# Designing a nanobody against a lipocalin-like domain-containing protein

The target, a lipocalin-like domain-containing protein from Bacteroidota: MHIRTLFTALCTMLLFASCSNNDDDVVAPPVDPNAPSSGTWKVAQFSERNEDHTSEFNGYTFTFSSTGTASALKGSVTANGTWSITNNSARFNIDFGAKSDANKPLGELTDDWRIISVSSTRIQLTDDNTSSAEVLTFTKI

The starting nanobody, numbered sequentially along its chain: EVQLVESGGGLVQAGGSLRLSCVASGISIDSYAMAWYRQPPGNERDWVATIVGKITLYADSVKGRFTVSRDNAKNTLYLQMNSLEPEDTATYYCWDFKNEIWGQGTLVTVSS

Co-folded model of the target and the binder:
Amino acid sequence: MHIRTLFTALCTMLLFASCSNNDDDVVAPPVDPNAPSSGTWKVAQFSERNEDHTSEFNGYTFTFSSTGTASALKGSVTANGTWSITNNSARFNIDFGAKSDANKPLGELTDDWRIISVSSTRIQLTDDNTSSAEVLTFTKI
Amino acid sequence: EVQLVESGGGLVQAGGSLRLSCVASGISIDSYAMAWYRQPPGNERDWVATIVGKITLYADSVKGRFTVSRDNAKNTLYLQMNSLEPEDTATYYCWDFKNEIWGQGTLVTVSS
Repeated sequence: MHIRTLFTALCTMLLFASCSNNDDDVVAPPVDPNAPSSGTWKVAQFSERNEDHTSEFNGYTFTFSSTGTASALKGSVTANGTWSITNNSARFNIDFGAKSDANKPLGELTDDWRIISVSSTRIQLTDDNTSSAEVLTFTKI
Repeated sequence: EVQLVESGGGLVQAGGSLRLSCVASGISIDSYAMAWYRQPPGNERDWVATIVGKITLYADSVKGRFTVSRDNAKNTLYLQMNSLEPEDTATYYCWDFKNEIWGQGTLVTVSS
């Protein structure tokens, strides 16, 4: 067994292992996990099934406390839910209660969203359900 | 196995254009959200553009200049970059949200 041949085959196997195992070197898309808990946010885009539903959130503002409370304010009415970032910054979880007609529009936000990016000014999310093709963007006010 | 391979990078003068390609194997690119990110020299990887279904999304810094698209027959994701600026200099990576895999990257250098 030749060291060069073994090294070449091992490099091929290490390429597979590197593609699958190197969490320390494979950086998830850019996420500032503390950014959501600073300031006030609005929905800049909400789309589902390739249709724009952003206007359902007109007048809502959002905060995401460092203790995991998500708050939605419209006029003088506040609704509380929860938020978190999990799965090594791959998921942005929001829970404003059930996805039902009675709980629209806030229930529409309830999901374990995939993170596109989280920065000091923008929270960009999508789901991994290809039939729904959902996009959710918050921007800081 | 799932692989993403970027190409089309190179040296270009400011104001110029390039089209980047990301060829996918082991997955279908029309089934899931896919994105372009870039890493400027000495900086963190930044989001550039995402395609999900028929929806395209862009970072503010590239909106109006860059276009993301896909060709399902070729299983290829594209980034058309117009009106390039020196600040666009970076290694560009494609990303598959389903399998959470990066391509190897393609370098774009925009000279002033």

All structures and binding effects here were predicted rather than measured, and they may be mistaken.

## The CDR loops against the target's strands

The first candidate carried G53L and F97H, and predicted binding deteriorated sharply relative to the template, the best design so far. Binder Phe97 had rested against target Ile116, with its backbone hydrogen-bonded to target Arg114. His97 kept the packing but bonded instead to the backbone of target Ile115. Leu53 pressed on target Thr130 and Ala133, where glycine had left room, and the binder shifted. Either crowding or the more polar ring could have been responsible, and neither edit was kept.

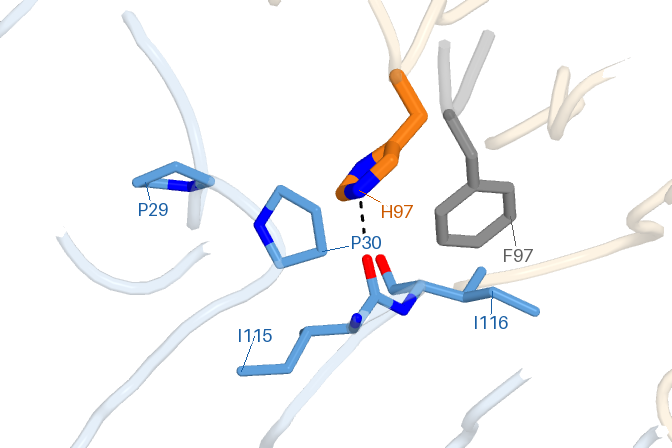
F97H near target Ile115 and Ile116, with the old side chain in gray, the new one in orange and target residues in blue. These views use one predicted model apiece and draw its polar contacts as dashes; only those that persist from model to model count as bonds in the text.

G53M with E100Y appeared to hurt predicted binding badly. Binder Glu100 had formed a salt bridge with target Arg114. Tyrosine packed against that arginine and hydrogen-bonded to it, but offered no opposite charge. Met53 leaned on target Ala133, while the binder lost its backbone bonds to target Asn50 and Arg114. The added packing apparently could not repay these polar losses.

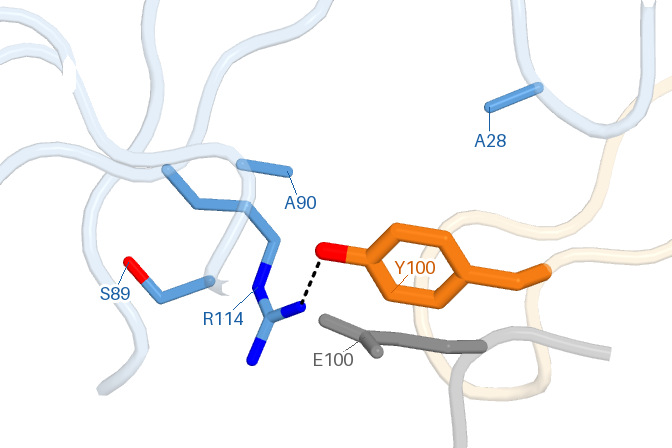
E100Y beside target Ala90 and Arg114.

The computed effect of Y32N and V52Q on binding was strongly negative. Binder Tyr32 had lain against target Thr130, whereas the shorter asparagine found no lasting partner. Gln52 bonded to the backbone of target Asp127 and still touched target Val135, but gave up valine's contact with target Ala133. The binder shifted, perhaps because an amide suited this small nonpolar patch poorly.

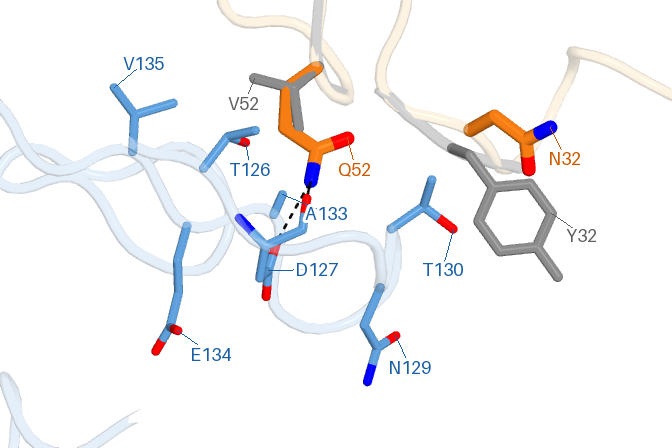
V52Q and Y32N near target Asp127, Thr130, Ala133 and Val135, with the old binder superimposed on the new pose.

For T50I with W95F, predicted binding went down. Ile50 extended threonine's contact with target Ile116 to target Thr126, and Phe95 met target Pro29 as tryptophan had. However, the binder moved, losing the packing of its Tyr32 on target Thr130 and its backbone bond to target Asn50. A local gain may thus have cost contacts farther away.

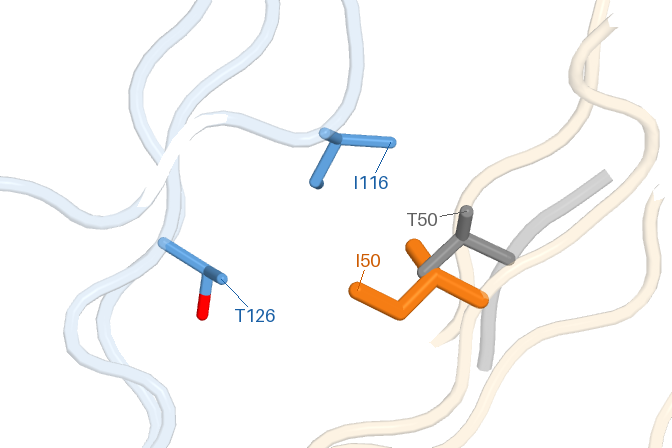
T50I beside target Ile116 and Thr126.

As for K54S and E100I, the candidate was predicted to bind worse. Ser54 still hydrogen-bonded to target Asn50 but lacked lysine's packing there. Ile100 touched target Val26 in place of the salt bridge to target Arg114, and binder Phe97 lost its backbone bond to that arginine. Losing the charge pair was again a plausible cause, and the starting design remained the template.

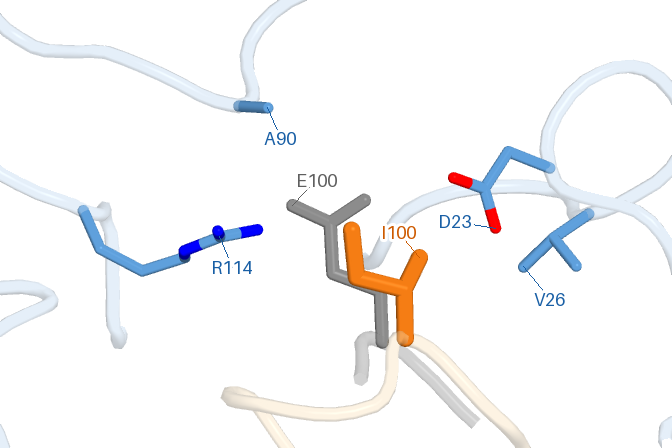
E100I with target Val26, Ala90 and Arg114.

## CDR1 and the edge of the interface

With D30S and Y32H in place, the candidate outperformed the template in predicted binding. Ser30 grazed target Thr130, where aspartate had made no stable contact. His32 only brushed target Asp128 and Thr130, giving up tyrosine's packing, but binder Ser31 gained a backbone-to-backbone hydrogen bond with target Thr130. Binder Lys98 and Glu100 also settled against target Asp128 and Ala90, respectively, although the salt bridge from binder Asp60 to target Arg122 was lost. A smaller ring, or less negative charge near an acidic target loop, may have let the backbones approach. Both edits were carried forward.

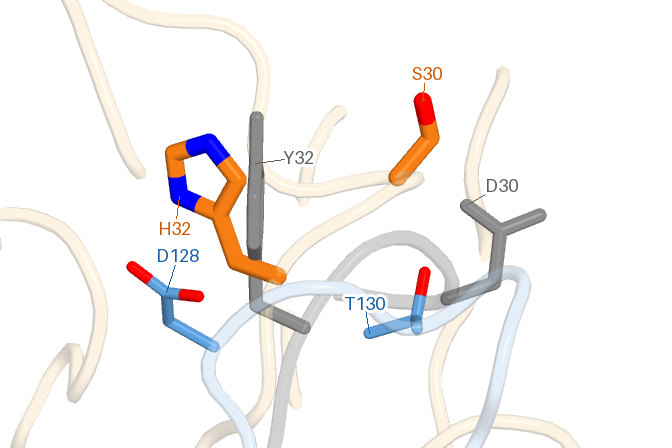
Y32H and D30S beside target Asp128 and Thr130.

The next candidate added S28P and T56L, and predicted binding improved over the new template. Neither position made a lasting target contact before or after. Elsewhere, the backbone of binder Ser30 gained a hydrogen bond to target Thr130, and binder Asp60 recovered its salt bridge with target Arg122. Proline restricts backbone motion and may have steadied CDR1, but its contribution could not be separated from leucine's. Both edits joined the template.

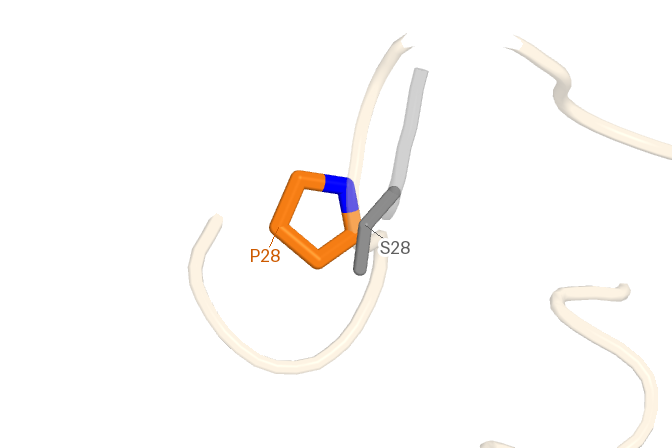
S28P, with no target residue near enough to be drawn.

## CDR2, CDR3 and the surface around target Ile116

V52P with F97M appeared to weaken predicted binding greatly. Pro52 touched target Ala133 as valine had. Met97 preserved phenylalanine's backbone bond to target Arg114 and its packing against target Arg114, Ile116 and Thr126. Binder Ile55 lost contact with target Val135, but the contacts otherwise did little to explain so large a decline.

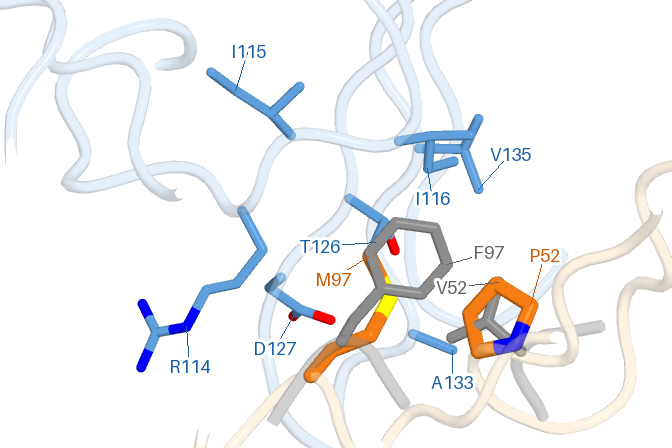
F97M and V52P with target Arg114, Ile116, Thr126 and Ala133.

The effect of V52S and K98I on modelled binding was markedly negative. Ser52 exchanged valine's packing on target Ala133 for a hydrogen bond to target Thr126. Ile98 still lay against target Asp128, but without lysine's complementary charge. Binder Ser30 and Ser31 lost their backbone bonds to target Thr130, suggesting that the fit of CDR1 depended on the neighboring loops.

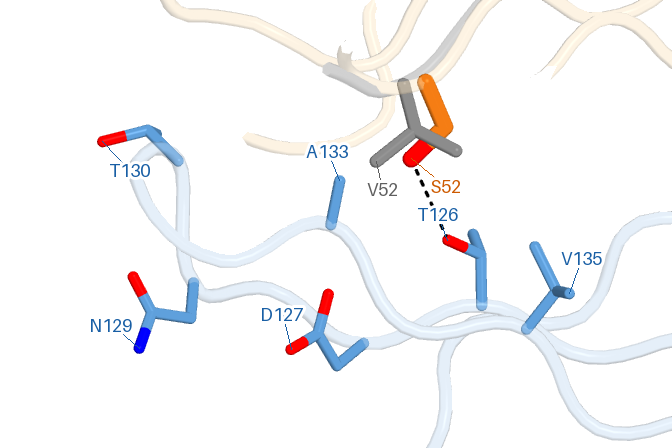
V52S near target Thr126, Thr130 and Ala133.

For S30I with F97N, predicted binding fell steeply. The candidate could not be placed reliably on the target, so its contacts were unknown. In the template, Ser30 had bonded through its backbone to target Thr130, and Phe97 had covered target Arg114, Ile116 and Thr126. A small polar amide was probably a poor substitute for that broad nonpolar ring.

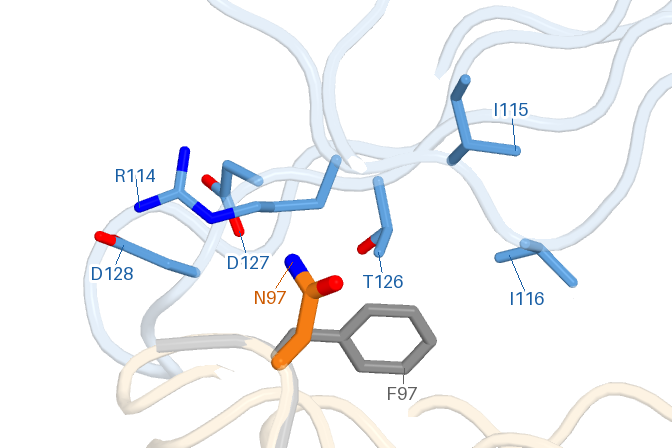
F97N superimposed on the template's pose, near target Arg114, Ile116 and Thr126.

As for G53S and F97A, the nanobody was expected to bind far worse. Again no dependable arrangement of the complex emerged. Alanine removed the ring that had rested on the target's strands, while serine added a side chain where Gly53 had skimmed target Asn50, Thr130 and Ala133. A cavity at one site or crowding at the other could have contributed.

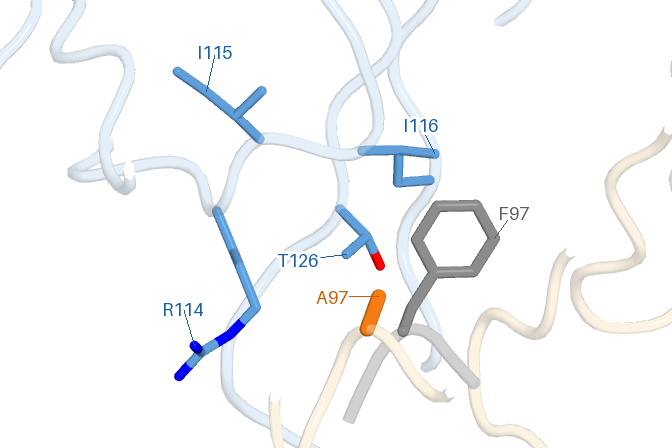
F97A with target Arg114, Ile116 and Thr126.

With K54V and E100W in place, the candidate fell far short of the template in predicted binding. Val54 retained lysine's contacts with target Asn50. In this template, Glu100 had formed salt bridges with target Arg91 and Arg114 and a hydrogen bond with target Asn87. Tryptophan lost these and spread over target Val26, Ala28, Pro29 and Ala90. As with tyrosine and isoleucine, a neutral side chain seemed unable to replace the acid beside this basic patch.

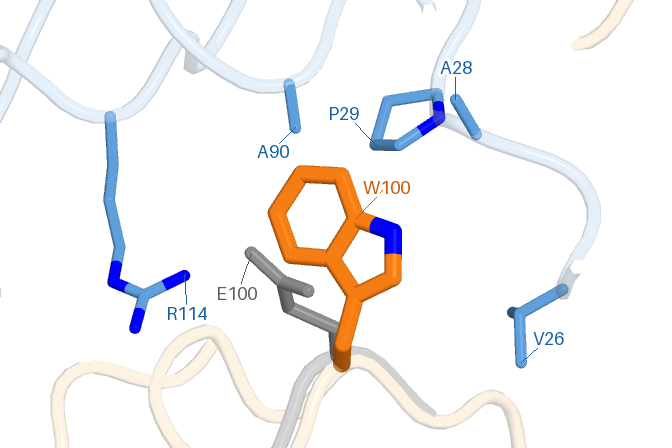
E100W near target Val26, Pro29, Ala90 and Arg114, with the old binder superimposed on the new pose.

Another candidate combined S30R and I55S, and predicted binding deteriorated. Arg30 held no stable contact, and the backbone bonds from CDR1 to target Thr130 disappeared. Binder Ile55 had packed against target Asn50 and Val135, which the shorter serine merely grazed. The binder shifted, plausibly because both loops had lost some support.

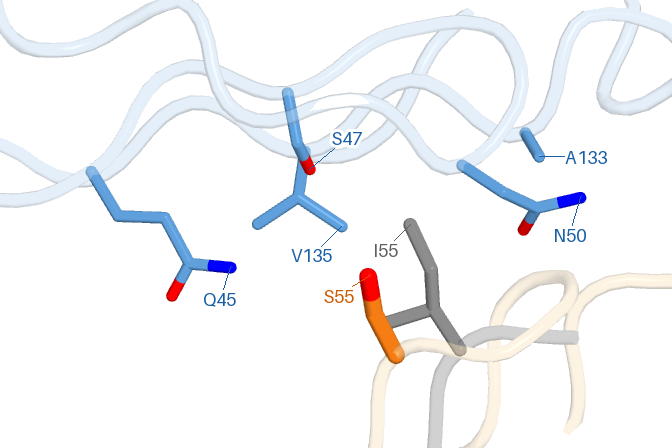
I55S near target Gln45, Ser47, Asn50 and Val135.

T50Q with K98P appeared to damage predicted binding severely. Binder Thr50 had rested on target Ile116 and binder Lys98 on target Asp128, but the new complex was too uncertain to compare. Glutamine may have been too long and polar for its site, or proline may have distorted the backbone next to binder Phe97.

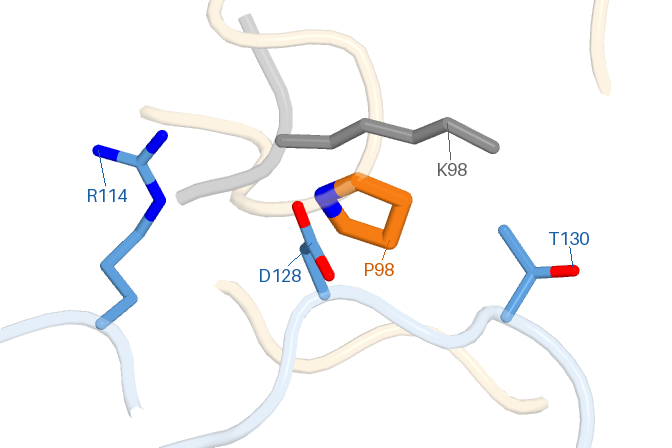
K98P with target Arg114, Asp128 and Thr130.

The computed effect of L57S and W95L on binding was heavily negative. Binder Leu57 had packed against target Val135, whereas serine only brushed target Arg122 and Gln124. Leu95 failed to maintain tryptophan's contact with target Pro29, an example of the favorable pairing of aromatic rings with proline. The binder adopted a different pose, probably because it had lost nonpolar support at separate sites.

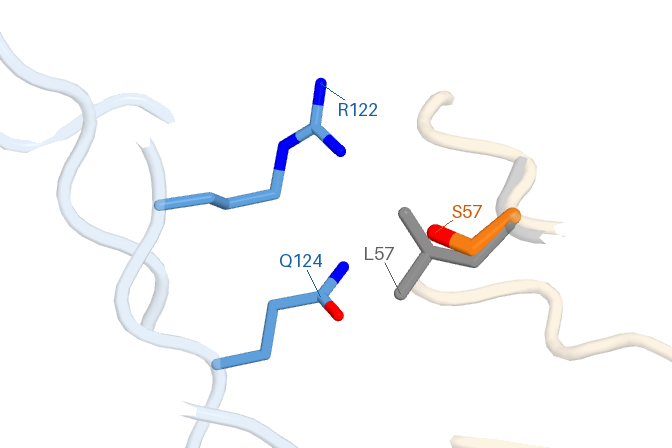
L57S near target Arg122 and Gln124, with the old binder superimposed on the new pose.

For G53V with F97L, predicted binding dropped sharply. Leu97 kept the contacts with target Arg114 but no longer covered target Ile116 or Thr126, suggesting that nonpolar character alone was insufficient. Val53 pressed on target Ala133, which glycine had scarcely touched. The bonds from CDR1 to target Thr130 were rearranged, and binder Ala33 lost its packing on target Asp128.

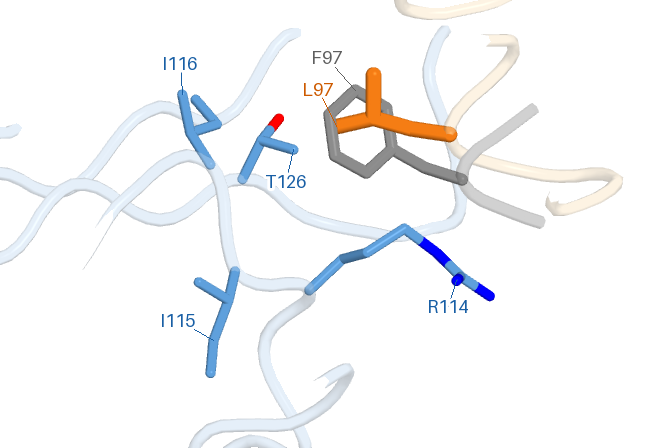
F97L beside target Arg114, Ile116 and Thr126.

As for V52W and L57M, the candidate ended up with much weaker predicted binding. It had no trustworthy placement on the target. Binder Val52 had fitted against target Ala133, and binder Leu57 against target Val135. Tryptophan may simply have been too large for valine's space, although the more flexible methionine could also have mattered.

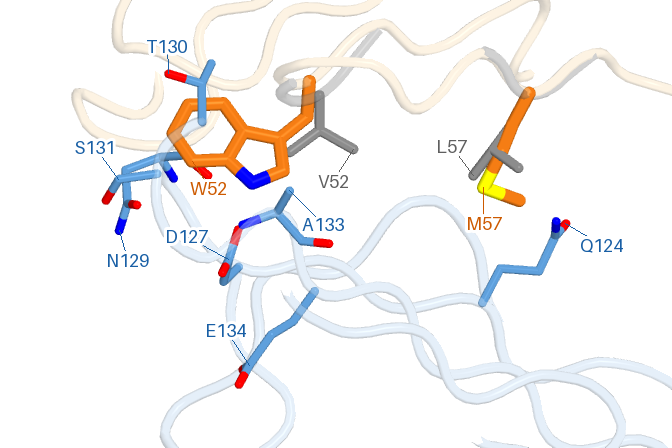
V52W and L57M superimposed on the template's pose, near target Gln124, Asp127, Thr130 and Ala133.

With K54R and F97V in place, predicted binding was far below the template's. Arg54 reproduced lysine's contacts with target Asn50. Val97 still touched target Arg114 but lost its backbone bond there, along with the packing on target Ile116 and Thr126. The binder shifted, and its Lys98 backbone bonded to that arginine instead. The missing ring seemed the likelier cause, and the template was retained.

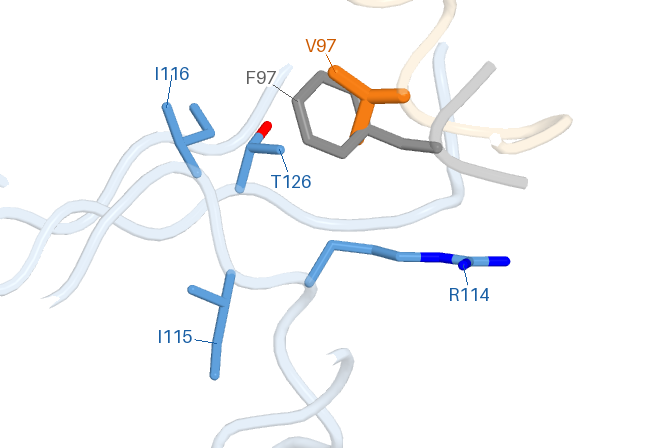
F97V beside target Arg114, Ile116 and Thr126.

## The interface as a whole

The best design carried S28P, D30S, Y32H and T56L, and it was predicted to bind far better than the starting nanobody, with a confidently modelled interface.

Its sequence was: EVQLVESGGGLVQAGGSLRLSCVASGIPISSHAMAWYRQPPGNERDWVATIVGKILLYADSVKGRFTVSRDNAKNTLYLQMNSLEPEDTATYYCWDFKNEIWGQGTLVTVSS

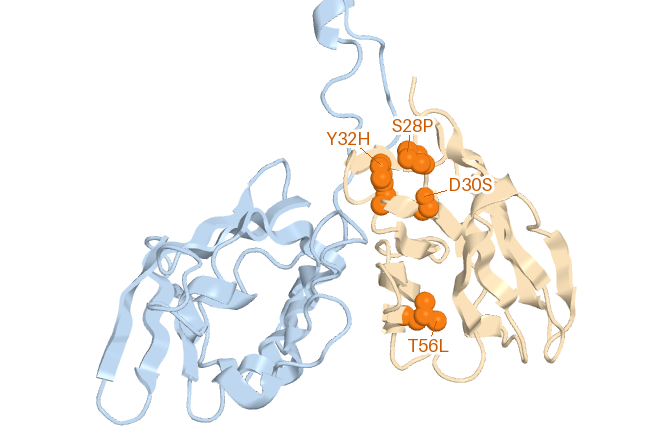
The final complex, with the target in pale blue, the binder in pale orange and the side chains that differ from the start as orange spheres.

Because the edits came in pairs, the preferences of individual positions remained inferences. In CDR3, the predictions favored the flat, nonpolar ring of Phe97 over target Arg114, Ile116 and Thr126, and the negative charge of Glu100 beside target Arg91 and Arg114. They also favored keeping binder Trp95 against target Pro29 and binder Lys98 beside target Asp128. The binder's framework residues Tyr37, Trp47, Asp60 and Trp102 added aromatic packing and charge pairing, but were never edited.

In CDR2, the predictions favored compact Thr50 and Val52 against target Ile116 and Ala133, glycine at position 53, and nonpolar Ile55 and Leu57 over target Val135. In CDR1, they favored Pro28, Ser30 and His32, in a loop whose backbone bonded to target Asp128 and Thr130. They disfavored candidates that replaced the binder's Phe97, neutralized its Glu100, enlarged its Gly53 or traded its nonpolar CDR2 contacts for polar ones. The predicted gains came from edits at the periphery that left this core in place.